Interviewer: What surface does the binder cover on this target, a bacterial DUF433 domain-containing protein?

Designer: A patch of helices and loops, where hydrophobic side chains lie among glutamates and exposed backbone. Every structure and binding outcome here is computed from models, not measured.

Interviewer: The target sequence is MIRHSLITSSPDILGGTPVFRDTRVPVQTLIEYLEGGQTIDDFLEGFPTVTREQVIAFLEEAKTRMLPVAS

The starting binder, a nanobody, is QVQLVESGGGLVQPGGSLRLSCAASRSLDDAINVGWYRQAPGKERESVASHNPGSSPIYADSVKGRFTISRDNAKNTVYLQMNSLKPEDTAVYYCTTYLFGERRRSWGQGTQVTVSS

Folding the sequences together gives this model.
């Protein structure tokens, strides 16, 4: 529920591409910025409907999924 | 990658108006973002107006209420209506788009706007 609400998908938004909630900005666009050497601040200026909180929450979720805490 | 060509810049007196146009070489139907940036001499480039289709446009505080971004999808053109111009608005204005699938932002070459008596 909370994780699902950070990222949404709809056929009406870029053919179902995952976007930040309440935006039409693909999560992959953030990744493209970072891979291109641009900063989070550059991304937020370029896509101001996305908040810093959303970007950080996404990165923290990615970290949790890729770097699980030992059980 | 889309090509963007700005026009409509020039010299205008304080309080005047200009309308900038940005012609795109292909459809803007899949744009994630369209916008206008500006850069004054000796300053960093800054966002002036930004629009994610499906949301309301967002403007820099310094231009809010005076500038309006719009677009005509049939003509693949983005506009910036600039009213009540001030000397502080003097800059090179760049059109920008981020189309889904291009993996990077596209920029025009810029058009000079000069507001002076």
């Amino acid at each position: 529920m909370i994780r699902h609400s950070l990222i949404t998908s709809s056929p009406d938004i870029l053919g179902g591409t995952p976007v930040f909630r309440d935006t039409r900005v693909p999560v992959q666009t953030l990744i493209e910025y970072l891979e291109g050497g641009q900063t989070i601040d550059d991304f937020l200026e370029g896509f101001p409907t996305v908040t810093r909180e959303q970007v950080i929450a996404f990165l923290e979720e990615a970290k949790t999924r890729m770097l699980p805490v030992a059980s | 990658q889309v090509q963007l060509v700005e026009s409509g810049g020039g010299l205008v007196q304080p309080g005047g108006s200009l309308r900038l146009s940005c012609a795109a070489s292909r459809s803007l139907d899949d744009a994630i973002n369209v916008g206008w940036y500006r850069q004054a001499p000796g300053k960093e480039r800054e966002s002036v107006a930004s629009h994610n289709p499906g949301s309301s446009p967002i403007y820099a505080d310094s231009v809010k209420g005076r500038f309006t971004i719009s677009r005509d999808n049939a003509k693949n053109t983005v506009y910036l209506q600039m009213n009540s111009l001030k000397p502080e608005d003097t800059a090179v204005y760049y059109c920008t788009t981020y189309l889904f699938g291009e993996r990077r932002r596209s920029w025009g070459q810029g058009t000079q706007v000069t507001v002076s008596s």

Numbering runs sequentially along each chain, without an antibody scheme. Each round is compared with the parent, the best design so far. What does G54L/Y98N/F100M do to binding?

Designer: It greatly impairs predicted binding, leaving no reliable pose. In the parent's CDR3, Y98 rests against target T29, Y33 and F47 and hydrogen-bonds to E32, while F100 covers target L14, T17 and P26. Losing both rings probably strips away hydrophobic contact, though CDR2's G54, which grazes target R24, changes too.

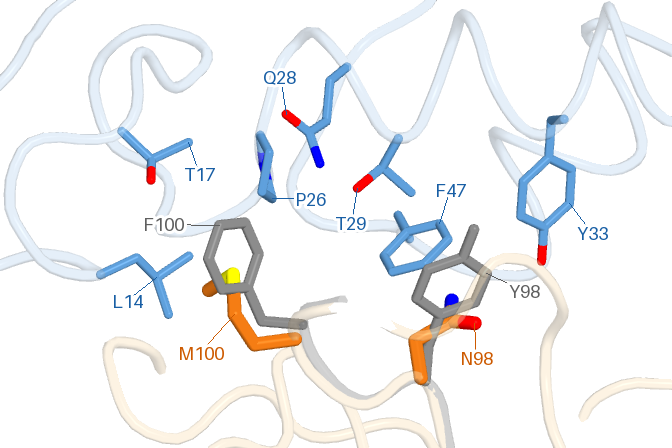
Y98N/F100M overlaid on the parent's pose near target L14, P26, Y33 and F47, with old side chains gray, new ones orange and target residues blue. These views use one predicted model apiece and draw its polar contacts as dashes; only those that persist from model to model count as bonds in the text.

Interviewer: Does S50R/G54S hold the target more firmly?

Designer: No, far less firmly in the prediction, with no dependable pose. CDR2's small S50 sits against target P48, where arginine may not fit. Replacing G54 could also restrict the loop's backbone.

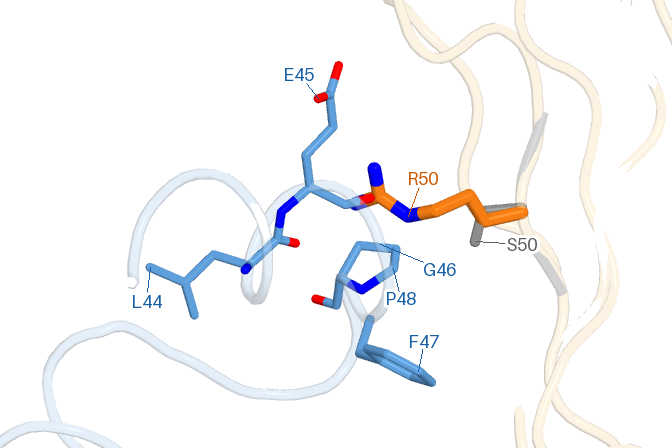
S50R overlaid on the parent's pose beside target E45, G46 and P48.

Interviewer: What would you expect from Y98G/R105K?

Designer: Much weaker predicted binding, and no settled pose. Glycine removes the whole Y98 side chain. CDR3's R105 hydrogen-bonds to target Y33 and the G46 backbone; lysine keeps the charge but may not bridge both as arginine's broad tip does.

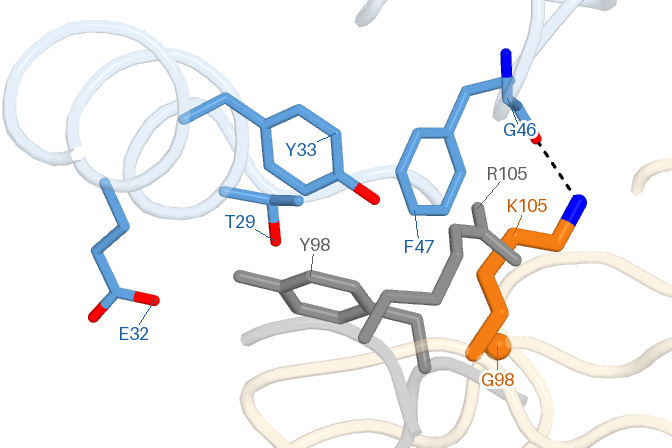
Y98G/R105K near target T29, E32, Y33, G46 and F47.

Interviewer: What is your verdict on Y98W/F100L?

Designer: Strongly unfavourable in the model, which cannot place the binder with confidence. Hydrophobic character alone seems insufficient: tryptophan is bulkier and lacks the hydroxyl Y98 offers target E32, and leucine may cover target L14 and P26 less well.

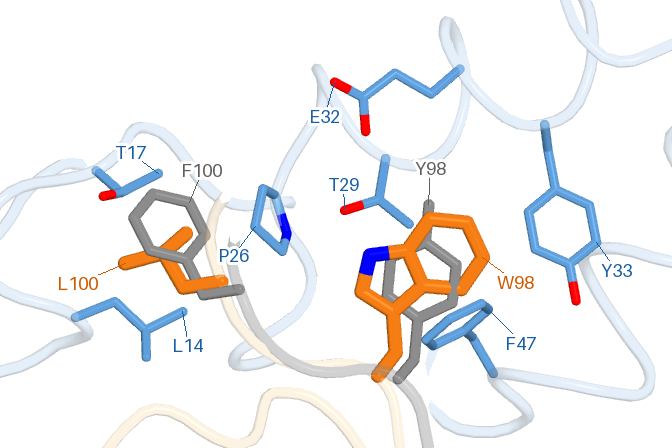
Y98W/F100L among target L14, P26, E32, Y33 and F47.

Interviewer: Does D30E/Y98E/R103Q gain or lose affinity?

Designer: It loses a great deal of predicted affinity, with no trustworthy pose. CDR1's D30 has no steady contact to lose. But E98 would put an acid near target E32, and CDR3's R103 gives up its salt bridge to target E35, both plausibly costly beside an acidic helix.

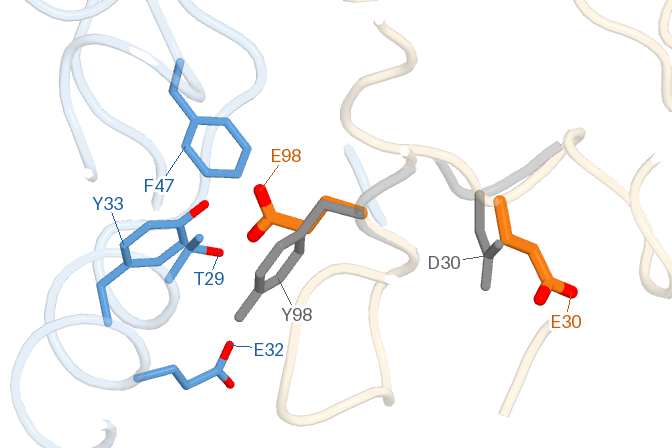
D30E/Y98E overlaid on the parent's pose, with target T29, E32, Y33 and F47.

Interviewer: How does P53I/R103L/R105F affect binding?

Designer: Modelled binding falls sharply, and the pose becomes uncertain. Greasy side chains cannot reproduce the arginines' polar bonds to target E35, Y33 and G46. Replacing P53 may also reshape CDR2, where its backbone hydrogen-bonds to target R24.

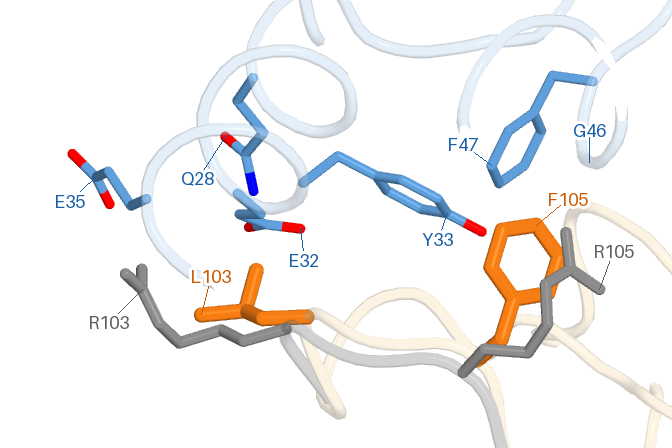
R103L/R105F overlaid on the parent's pose near target E32, Y33, E35 and G46.

Interviewer: Is the target bound more firmly with N33W/R103H?

Designer: No, much less firmly by prediction, without a convincing pose. CDR1's N33 hydrogen-bonds to the target's G46 backbone and lies against F47, a spot probably too tight for tryptophan. Histidine at 103 is shorter than arginine and mostly uncharged.

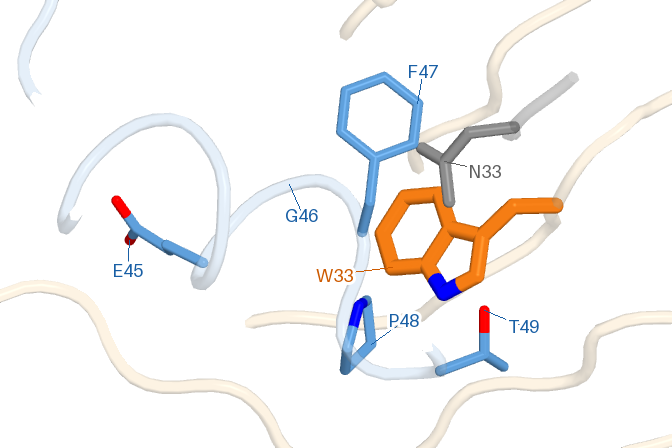
N33W beside target G46, F47 and P48.

Interviewer: What should we expect from S50P/R103K?

Designer: Stronger predicted binding, so this becomes the parent. P50 meets target P48 as serine did, and K103 stays against target E32 but loses the E35 salt bridge. Binder I32, Y37 and F100 also shed contacts, so the contacts don't explain the gain. That salt bridge, at least, looks dispensable.

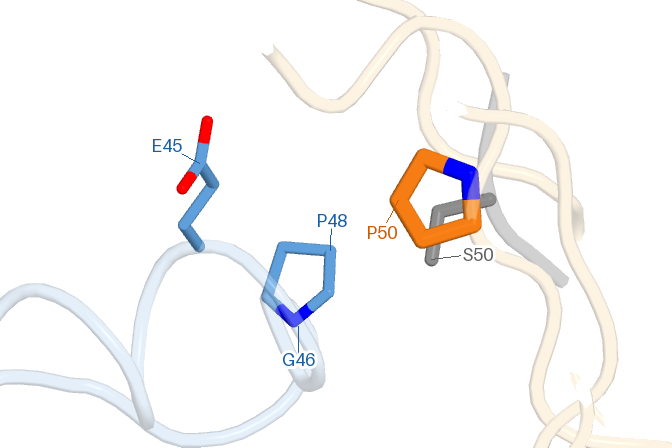
S50P beside target E45, G46 and P48.

Interviewer: And your verdict on K103R/R105A?

Designer: Unfavourable; predicted binding goes down. R103 regains the salt bridge to target E35, but A105 only brushes target Y33, losing the hydrogen bonds to it and to G46. Binder N52 picks up a bond to the G46 backbone, which apparently does not compensate.

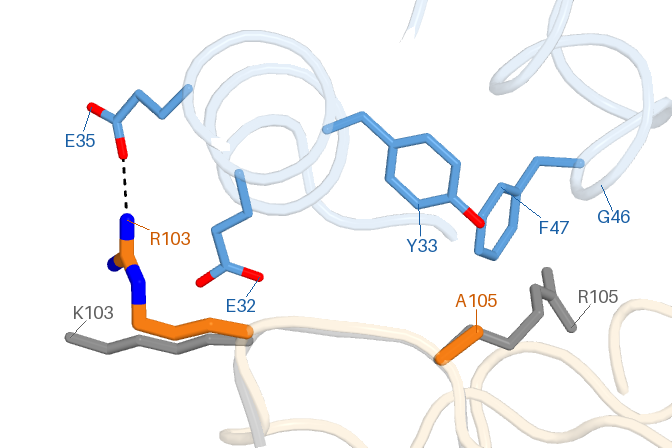
K103R/R105A near target E32, Y33, E35 and G46.

Interviewer: Does N33R/S55W gain affinity or lose it?

Designer: It loses heavily in the prediction, and no clear pose emerges. Arginine may overshoot the target's G46 backbone, which N33 reaches neatly. Tryptophan also adds bulk in CDR2, where S55 only skims target T49.

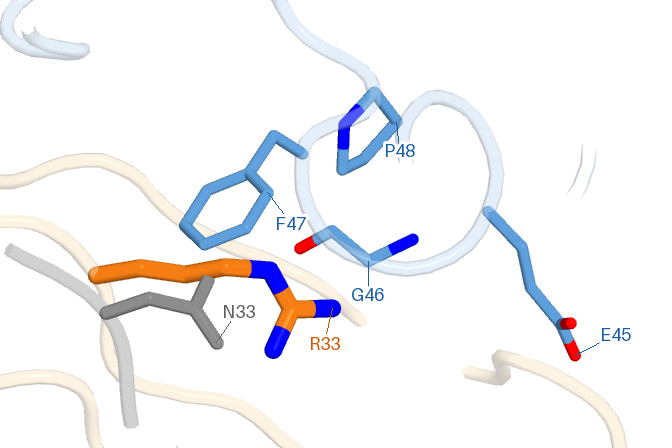
N33R beside target E45, G46 and F47.

Interviewer: What does P50S/I58Y/K103R do?

Designer: It leaves predicted binding about unchanged, so the parent stays. CDR2's I58 touches target P48 and T49; Y58 touches only P48, while S50 barely reaches it and R103 lies against target E32. This is the starting design plus I58Y, and it matches an improved parent, suggesting tyrosine helps.

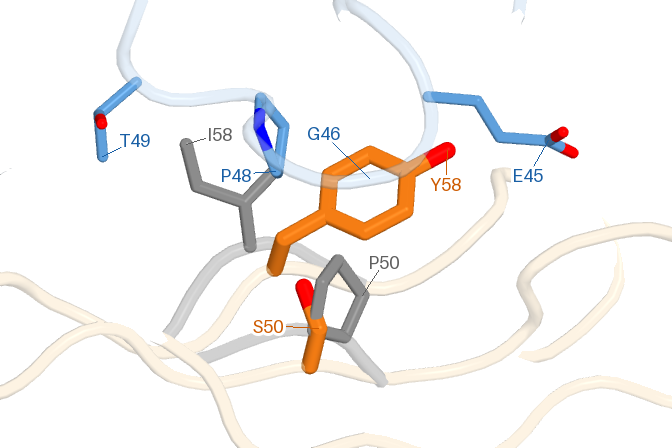
P50S/I58Y around target G46, P48 and T49.

Interviewer: Does G54L/I58L give a firmer hold?

Designer: No, a far looser one is predicted. L58 keeps isoleucine's contacts with target P48 and T49. L54 now presses on target I13 and R24, and R24's hydrogen bond to the binder's P53 backbone gives way to bonds with binder D29 and A31. The contacts don't readily explain so large a drop, though losing glycine may strain CDR2.

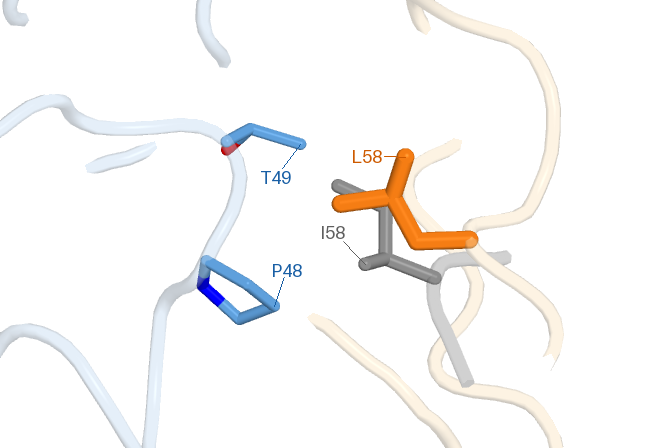
I58L beside target P48 and T49.

Interviewer: What would you expect of I32F/Y98L/K103G?

Designer: Far weaker computed binding, with the pose unresolved. CDR1's I32 nestles against target P26 and F47, where phenylalanine could crowd. L98 lacks tyrosine's ring and hydroxyl, and G103 has no side chain to meet target E32.

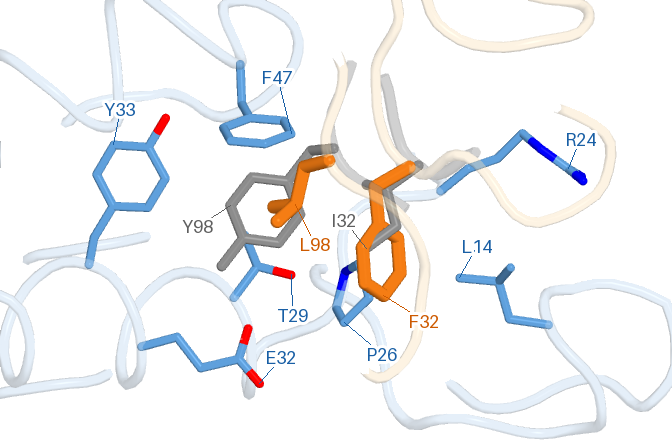
I32F/Y98L overlaid on the parent's pose near target P26, E32, Y33 and F47.

Interviewer: How do you judge N52E/I58Y?

Designer: Favourable; predicted binding rises, and both swaps are carried forward. CDR2's N52 hydrogen-bonds to target T49. The longer E52 keeps that bond, adds one to the R24 backbone, and lies against target T23, R24 and T49. Y58 rests on target P48, and binder A31 replaces P53 in bonding to R24. Glutamate's reach plausibly helps, but the swaps arrive together.

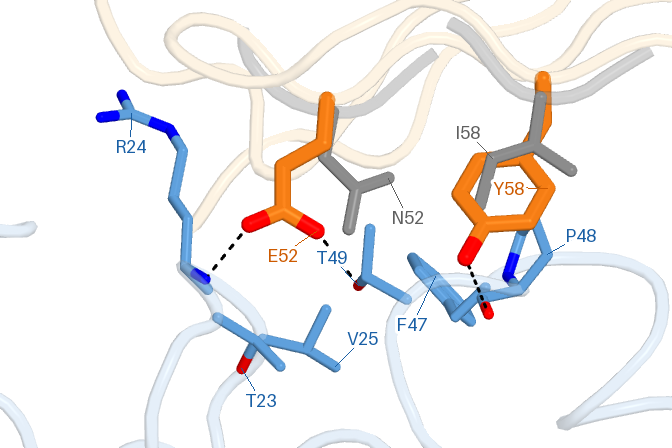
N52E/I58Y among target T23, R24, P48 and T49.

Interviewer: Is affinity gained or lost with N33L/Y58K?

Designer: Much is lost, the model predicts, and it finds no secure pose. Leucine is near asparagine's size but cannot hydrogen-bond to target G46, so size alone may not suffice at 33. Lysine also removes the ring lying on target P48.

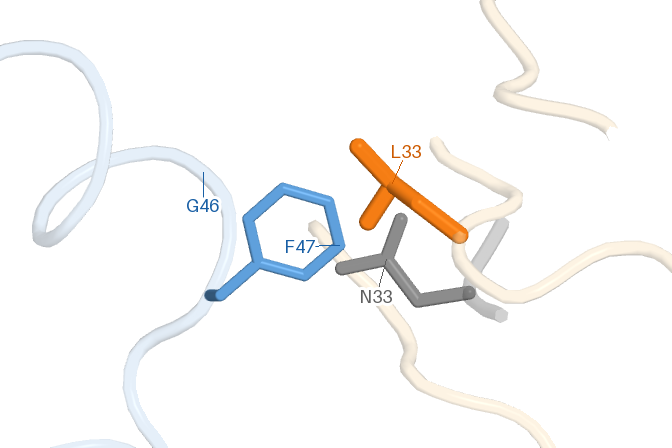
N33L beside target G46 and F47.

Interviewer: What does Y98F/R105N do to binding?

Designer: It severely impairs predicted binding. F98 still touches target T29, E32 and Y33, but loses the E32 hydrogen bond and the F47 contact. N105 bonds to target Y33 and Q38 instead of Y33 and the G46 backbone. Either loss could be responsible.

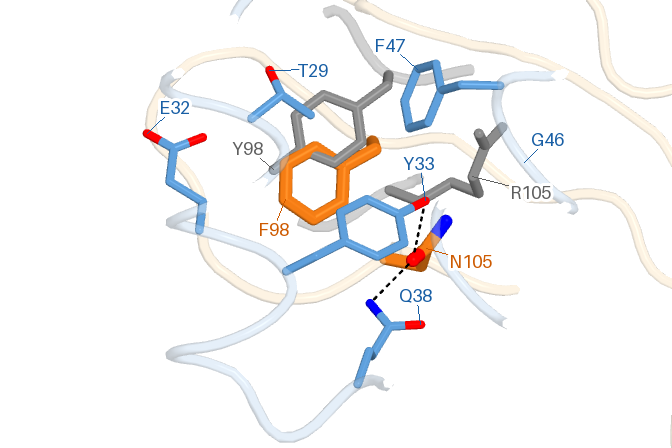
Y98F/R105N near target E32, Y33, Q38, G46 and F47.

Interviewer: Is the target held more firmly with D30L/P50S/K103R?

Designer: Yes, more firmly in the prediction, making this the parent. L30, like aspartate, only grazes target L14 and R24. S50 eases away from target P48, while R103 settles closer to target E32 and framework Y37 regains target E45. The two reversions come with no gain in the earlier I58Y round, so leucine may contribute, but its contacts don't show how.

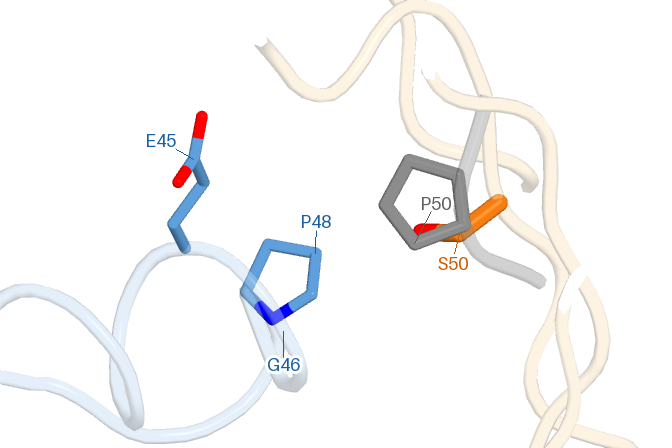
P50S beside target E45, G46 and P48.

Interviewer: What would you expect with Y58V/R105F?

Designer: Much weaker modelled binding, and no credible pose. Phenylalanine cannot make R105's hydrogen bonds to target Y33 and G46, and valine offers target P48 less surface than tyrosine.

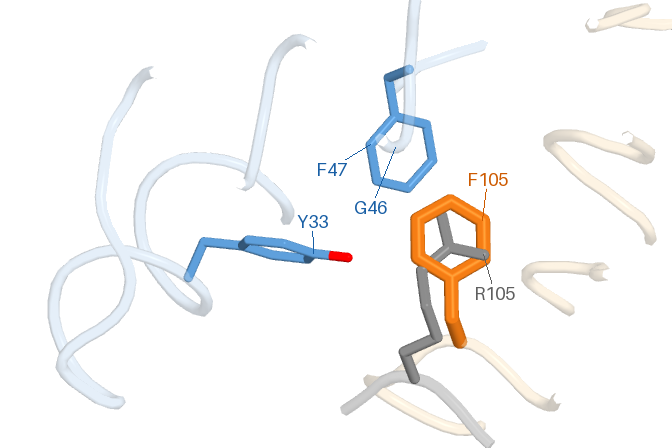
R105F near target Y33, G46 and F47.

Interviewer: What verdict does L30D/A31V/Y58I get?

Designer: Unfavourable; predicted binding drops. D30 remains peripheral, V31 keeps alanine's backbone bond to target R24, and I58 touches target P48 and T49. The contacts offer little explanation, although the result fits a preference for L30 or Y58.

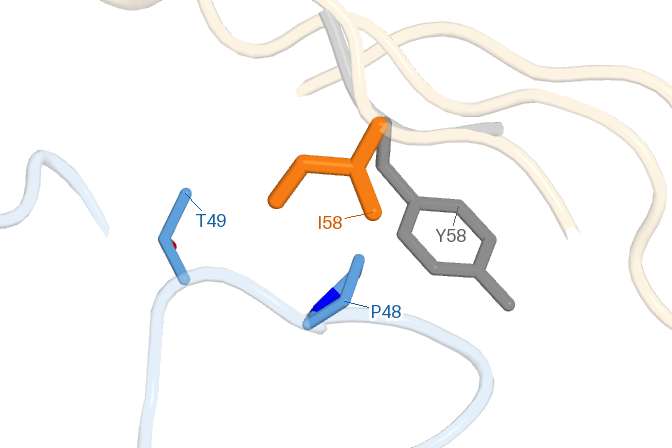
Y58I beside target P48 and T49.

Interviewer: Which design is best overall?

Designer: The one carrying D30L/N52E/I58Y, with a confidently modelled interface and far better predicted binding than the start. Its sequence is QVQLVESGGGLVQPGGSLRLSCAASRSLDLAINVGWYRQAPGKERESVASHEPGSSPYYADSVKGRFTISRDNAKNTVYLQMNSLKPEDTAVYYCTTYLFGERRRSWGQGTQVTVSS

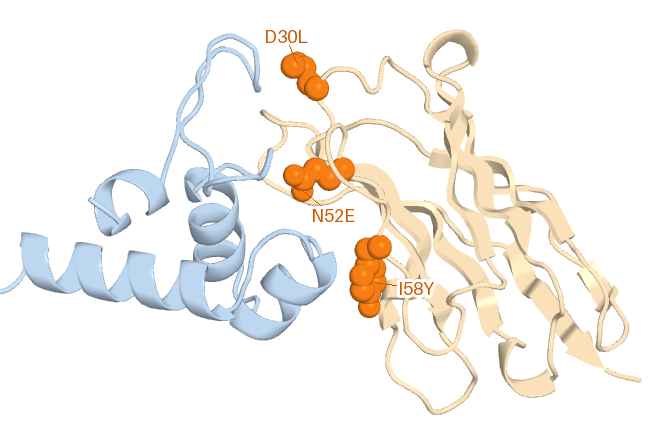
The final complex, with the target pale blue, the binder pale orange and side chains that differ from the start as orange spheres.

Interviewer: What does this target want from a binder?

Designer: The predictions favour a hydrophobic centre with well-placed hydrogen bonds. Binder I32, Y98 and F100 cover the patch around target L14, P26, T29 and F47, with Y98's hydroxyl reaching target E32. Binder N33 and R105 bond to the target's G46 backbone, and R105 also to Y33. Framework Y37 and S47 meet target E45. In CDR2, the models favour glutamate at 52 spanning target R24 and T49, and tyrosine at 58 on P48. Serine or proline serves at 50, arginine or lysine at 103, and leucine may help at 30.

They argue against replacing binder N33, G54, Y98 or R105, since every variant doing so fares worse. Those swaps always come with others, so blame at any one position remains an inference.